# Editing a nanobody against a CopG family protein

The surface this nanobody covers is a helical patch on a CopG family ribbon-helix-helix protein from Alphaproteobacteria. Several alanines offer low, nonpolar ground, with acidic side chains among them and an arginine nearby.

Target sequence: MTSSIRDNQKPKRGRPPTGGRGQMIGVRLQPDQLAALDAWIEAQGERLSRPEALRRILATALER

Starting nanobody (VHH): QVQLQESGGGLVQAGGSLRLSCAASGSISSIYLTGWYRQAPGKEREFVAAITSLGIPVYADSVKGRFTISRDNAKNTVYLQMNSLKPEDTAVYYCAVRLSSYTYRKYWGQGTQVTVSS

All structures and outcomes here are computed predictions, not laboratory measurements. Residues are numbered sequentially along each chain, rather than by an antibody scheme.

At the start, all three binding loops (CDR1, CDR2 and CDR3) touch the target, as do the binder's framework residues Y37 and F47. Each candidate makes one edit to the current lead, the best design so far, and is compared with it.

Candidate 1. The binder's R98, in CDR3, forms salt bridges with target D38 and E42, while sitting near the like charge of target R50. Would R98Y count as an affinity-maturing change? Prediction: No, it erodes affinity. The tyrosine rests against E42, but both salt bridges are gone. New contacts elsewhere with target D32 and R50 apparently cannot make up for them.

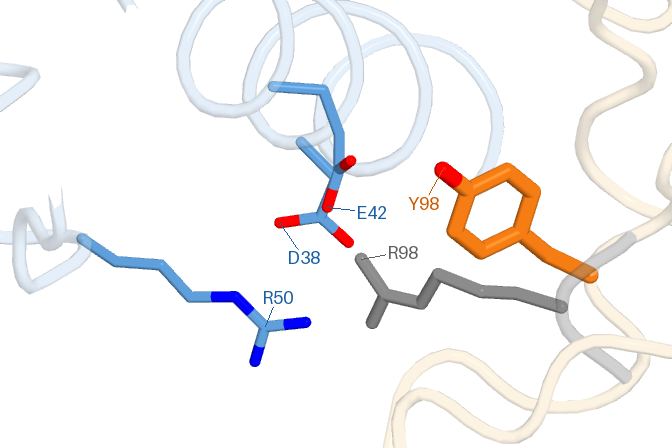
R98Y beside target D38, E42 and R50, with the old side chain gray, the new one orange and target residues blue. The close-ups each come from a single predicted structure, whose polar contacts are dashed; the text follows the consensus of the predictions, so the two can differ.

Candidate 2. In CDR1, the binder's L33 lies against target A35, D38 and A39. Is L33E an upgrade over the current lead? Prediction: No, it's a large downgrade. The binder cannot be placed reliably on the target. A likely cause is the negative charge pushed between two alanines and an aspartate.

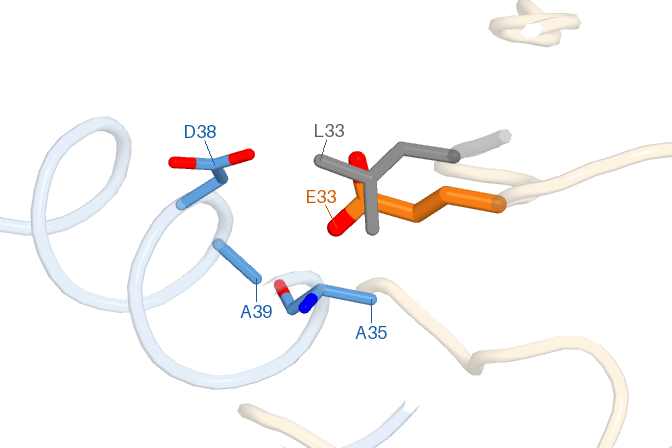
L33E with target A35, D38 and A39.

Candidate 3. L33I swaps the same leucine, which touches target A35, D38 and A39, for its isomer. Does binding go down? Prediction: No, it stays about level. Isoleucine reaches only D38, and binder Y32 loses its hydrogen bond to the A35 backbone. Staying nonpolar may be enough here, but the current lead keeps leucine.

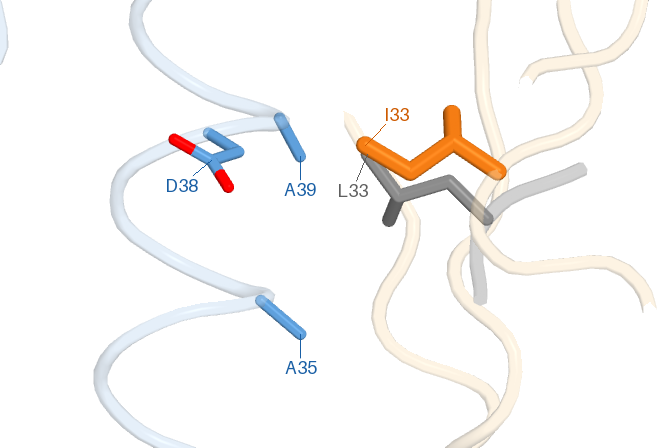
L33I with target A35, D38 and A39.

Candidate 4. The binder's S101, in CDR3, hydrogen-bonds through its backbone to target R50. Imagine a version that differs only by S101Y: how would its affinity compare? Prediction: Higher than the current lead's. The backbone bond survives, and the tyrosine meets target L34. The gain could come from that contact or simply from replacing a small polar residue. S101Y is carried forward.

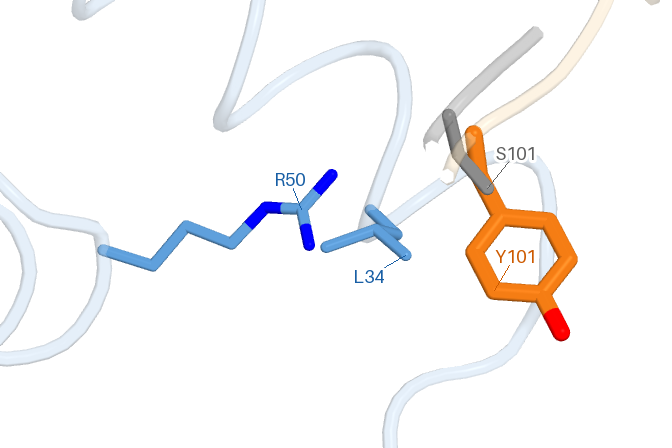
S101Y beside target L34 and R50.

Candidate 5. The binder's Y104, also in CDR3, touches target R47 in the starting design but has no consistent partner in the current lead. Would Y104K make a stronger or a weaker binder? Prediction: Stronger, it seems. The lysine finds no lasting partner either, although binder Y32 now leans on target L34. Extra positive charge may suit this acidic patch, but no direct contact explains the gain. Y104K joins the current lead.

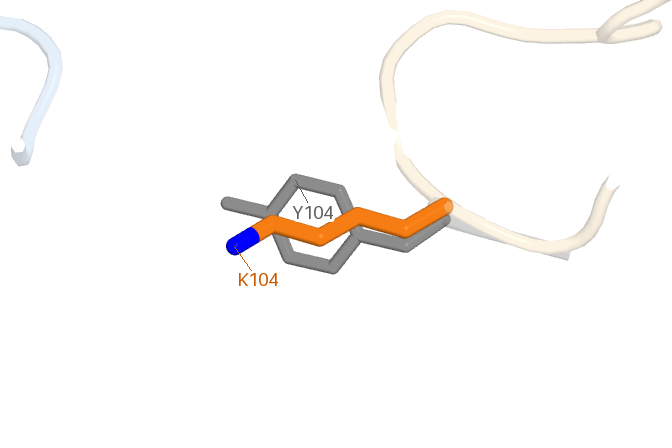
Y104K, with no target residue close enough to draw.

Candidate 6. The binder's Y32, in CDR1, lies against target L34, A35 and D38, hydrogen-bonding to D38 and to the backbones of the other two. Would Y32R mature affinity? Prediction: No, it erodes affinity severely. Arginine only grazes A35. Binder V58 and Y101 pick up contacts, but these probably cannot replace a ring that both fits the helix and bonds to it.

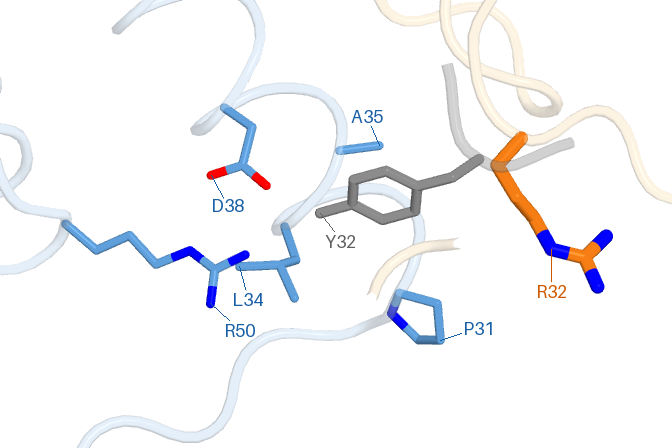
Y32R among target P31, L34, A35, D38 and R50.

Candidate 7. In CDR2, the binder's A50 just brushes target A39. Is A50Y an upgrade for binding? Prediction: No, it's a steep downgrade. No dependable arrangement of the complex emerges. The alanine probably occupies a gap too narrow for an aromatic ring, so a light contact need not mean spare room.

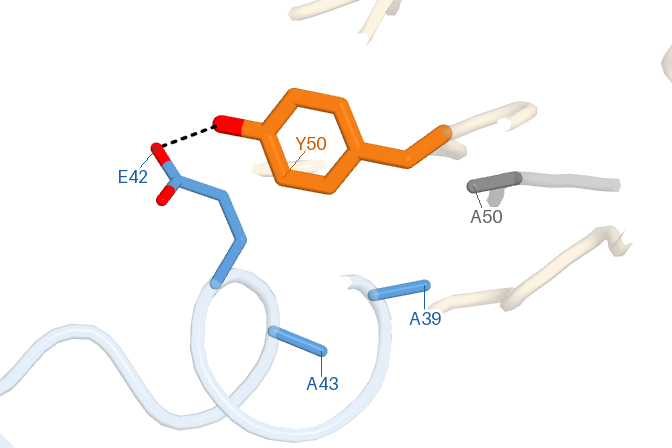
A50Y with target A39, E42 and A43.

Candidate 8. The binder's S53, in CDR2, hydrogen-bonds to target D32 through both backbone and side chain. Does binding fall after S53W? Prediction: Yes, it falls a long way. Tryptophan trades both bonds for contact with target P31. Binder L33 gains target E42, but CDR1 loses contacts with target L34 and A35, suggesting that the bulky ring shifts the binder on the helix.

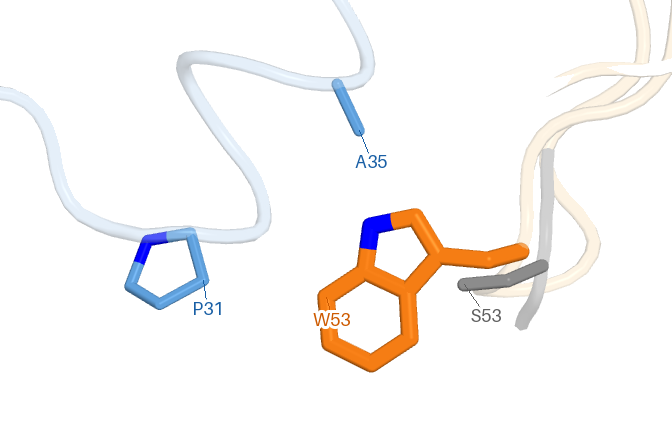
S53W with target P31 and A35, the old binder laid onto the new pose.

Candidate 9. S53D replaces the same serine, twice bonded to target D32, with a small acidic residue. With that as the only difference, how would affinity compare? Prediction: Lower than the current lead's. The aspartate holds no stable contact, and the same CDR1 contacts disappear, though binder L54 reaches target P31. Repulsion from target D32 is a plausible reason.

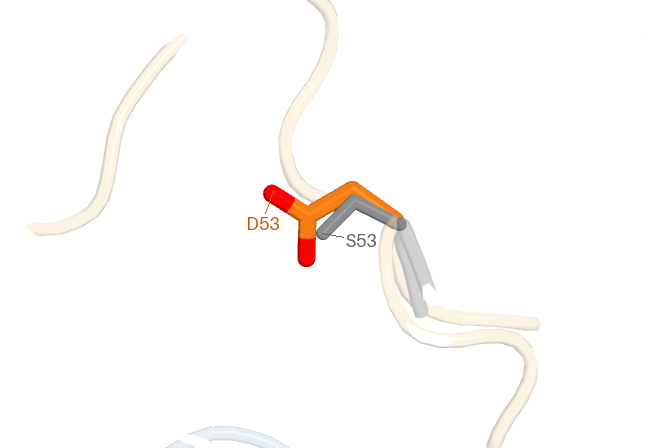
S53D, the old binder laid onto the new pose, with no target residue near enough to draw.

Candidate 10. Next along CDR2, the binder's L54 rests on target D32 and bonds to it through the backbone. Would L54G bind more strongly or more weakly? Prediction: More strongly, it seems. Glycine keeps the backbone bond, and binder V58 gains target A36, while binder T52 and S53 each give up a contact with D32. Removing the side chain may let the loop settle more comfortably. L54G is kept, alongside S101Y and Y104K.

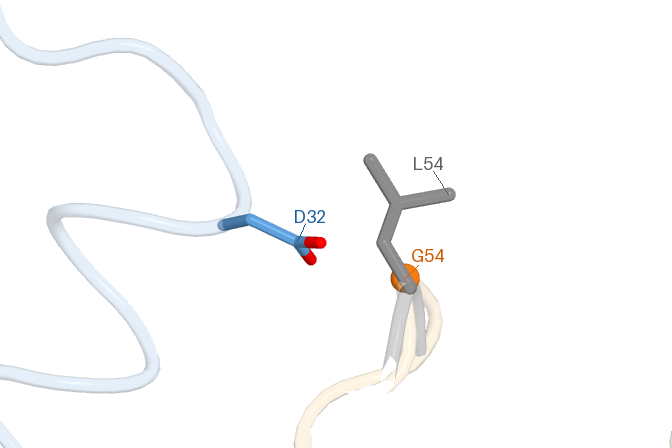
L54G beside target D32.

Candidate 11. In this new lead, binder Y32 still touches and hydrogen-bonds to target L34, A35 and D38. Would Y32R be affinity-maturing in this setting? Prediction: No, it erodes affinity again. Arginine scarcely reaches A35, and binder L33 and V58 lose target A35 and A36, respectively. Even with an acid nearby, positive charge appears a poor substitute for the tyrosine's fit.

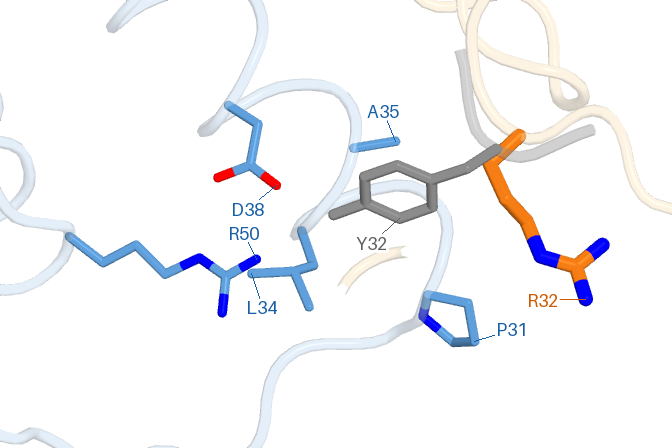
Y32R with target P31, L34, A35, D38 and R50.

Candidate 12. The binder's T52, in CDR2, hydrogen-bonds to target D32 and nestles against target A35 and A36. Is T52Q an upgrade over the current lead? Prediction: No, it's a major downgrade. The binder's position on the target becomes uncertain. Glutamine can also form hydrogen bonds, but it is probably too long for a site so close to the helix.

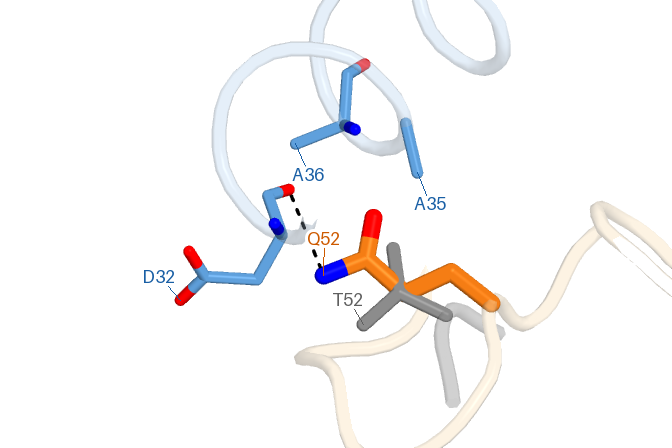
T52Q with target D32, A35 and A36.

Candidate 13. The binder's Y101 touches target L34 and keeps a backbone bond to target R50. Does binding drop with Y101A? Prediction: No, it holds roughly level. Alanine loses the L34 contact but preserves the bond. The ring therefore looks dispensable in this lead, and the contacts leave its earlier advantage over serine unexplained. Y101 stays.

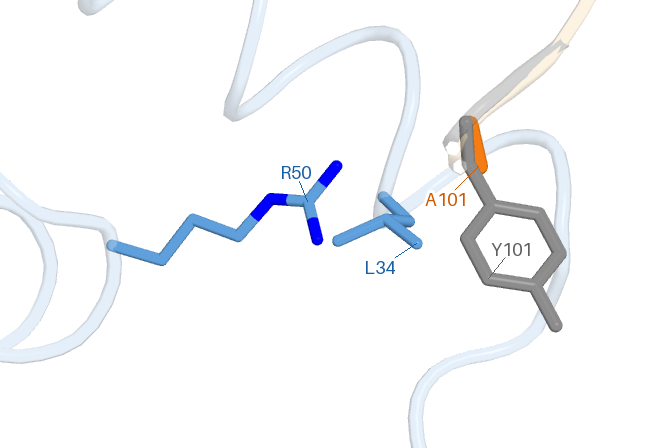
Y101A beside target L34 and R50.

Candidate 14. The binder's R98 now has one salt bridge, to target D38, and remains near target R50. Picture the current lead with only R98Y changed: how would its affinity compare? Prediction: It would be lower. Tyrosine touches target E42 and hydrogen-bonds to it, while binder V58 loses target A36. Pairing with D38 seems worth more than the new bond and any relief from R50's repulsion.

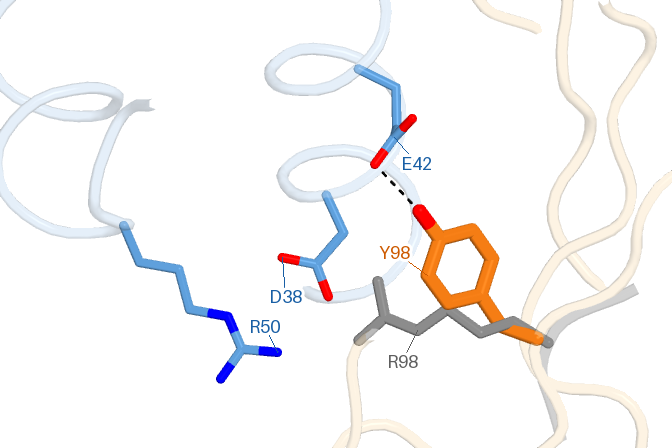
R98Y with target D38, E42 and R50.

Candidate 15. T52S removes a single methyl group from the binder threonine that bonds to target D32 and sits against target A35 and A36. Would this variant be a stronger or a weaker binder? Prediction: Much weaker, it seems. Serine keeps the hydrogen bond but loses both alanines. Binder Y32 also stops leaning on target L34, and binder S53 loses its bond to D32. That methyl probably helps seat the surrounding interface.

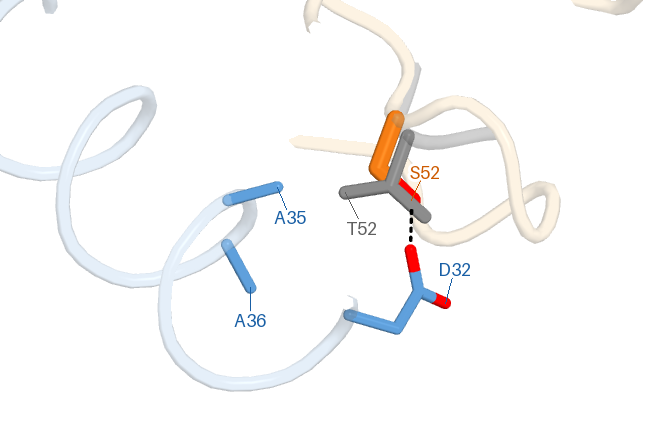
T52S with target D32, A35 and A36.

Candidate 16. In the current lead, binder L33 contacts target A35 and A39. Would L33Y mature affinity? Prediction: No, affinity stays about flat. Tyrosine lies along target D38 and A39 and hydrogen-bonds to target E42. The new contacts may simply offset the loss of A35, and leucine remains.

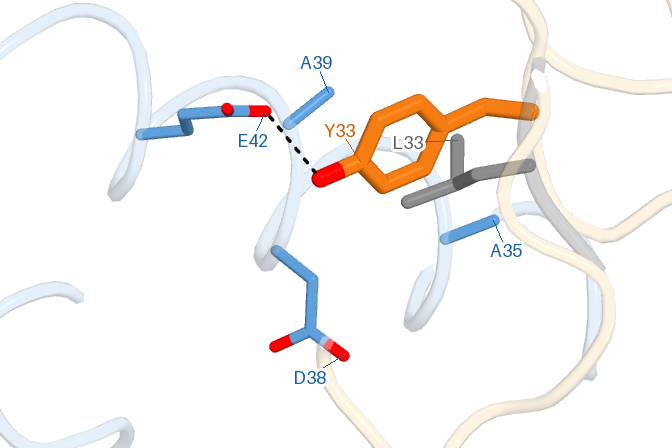
L33Y among target A35, D38, A39 and E42.

Candidate 17. The binder's S53 now makes just its side-chain hydrogen bond to target D32. Is S53N an upgrade for binding? Prediction: No, it's a sideways move. Asparagine only skims D32, and some packing with target L34 and A36 is lost elsewhere. The bond seems optional here, provided the residue stays modest in size and neutral. Serine is retained.

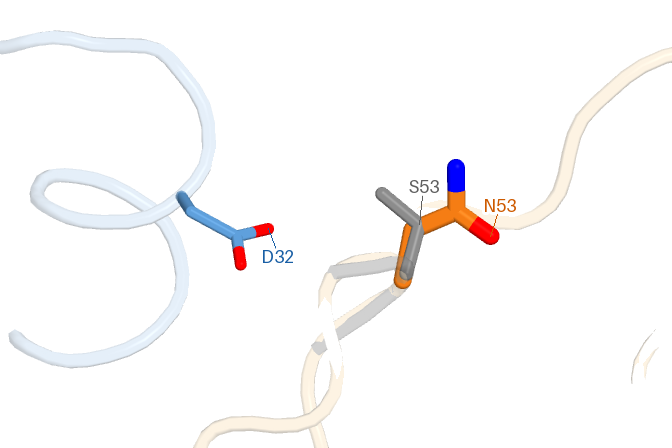
S53N beside target D32.

Candidate 18. L33F puts a plain aromatic ring where the binder's leucine meets target A35 and A39. Does binding go down? Prediction: No, it stays about level. Phenylalanine covers target D38, A39 and E42. Binder R98 gains packing against D38, while binder S53 loses its bond to target D32. The position appears to accept several uncharged shapes, and the current lead is unchanged.

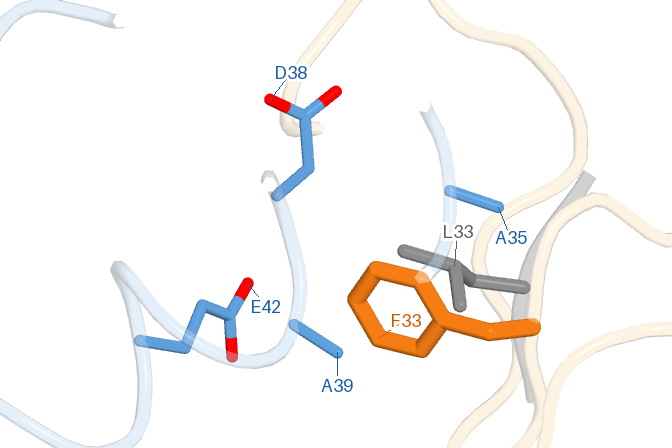
L33F among target A35, D38, A39 and E42.

Candidate 19. The binder's T52 still pairs a hydrogen bond to target D32 with contacts to target A35 and A36. Imagine changing only T52I, which keeps the branching but drops the hydroxyl: how would affinity compare? Prediction: Far lower than the current lead's. Isoleucine loses D32 and lies against target A35, D38 and A39, while binder Y32 loses both bonds to the target backbone. The larger, nonpolar side chain likely displaces the binder, and threonine stays.

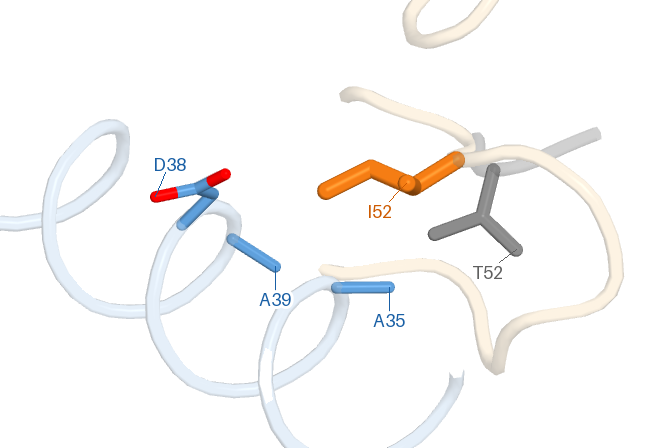
T52I with target A35, D38 and A39, the old binder laid onto the new pose.

The best design overall is candidate 10, carrying S101Y+Y104K+L54G. It is predicted to bind far better than the starting nanobody, with moderate confidence in the modelled interface.

Final nanobody: QVQLQESGGGLVQAGGSLRLSCAASGSISSIYLTGWYRQAPGKEREFVAAITSGGIPVYADSVKGRFTISRDNAKNTVYLQMNSLKPEDTAVYYCAVRLSYYTKRKYWGQGTQVTVSS

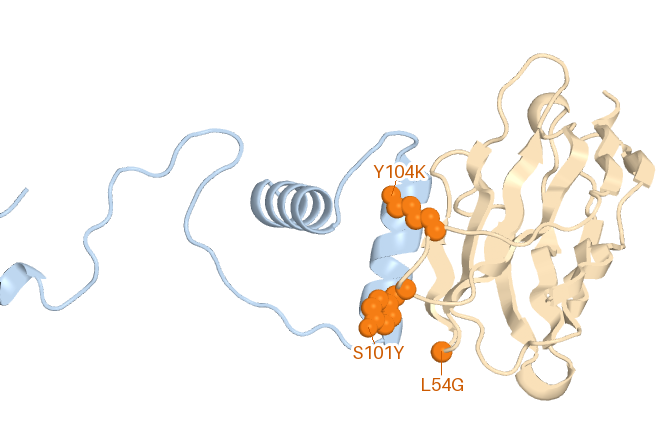
The final complex, with the target pale blue, the binder pale orange and side chains that differ from the start as orange spheres.

So what does this target want? The predictions favor an interface built on three binder positions. Tyrosine at 32 combines packing with hydrogen bonds along target L34, A35 and D38. Threonine at 52 offers a hydroxyl to target D32 and a methyl to the neighboring alanines, a combination that glutamine, serine and isoleucine all fail to replace. Arginine at 98 pairs with target D38. In the final model, binder Y37, F47 and K106 also engage target E42, and binder V58 covers target A36, A39 and W40, though no edit tests these positions.

Around that core, the predictions favor glycine at binder position 54 and lysine at 104, although neither gain traces to a new contact by the edited residue. Position 101 bonds through its backbone and does about equally well with tyrosine or alanine. Position 33 accepts several hydrophobic or aromatic side chains, and 53 accepts serine or asparagine. The changes to avoid in the binder are negative charge at 33 or 53, both close to target aspartates, and large rings at 50 or 53, where there seems to be little room.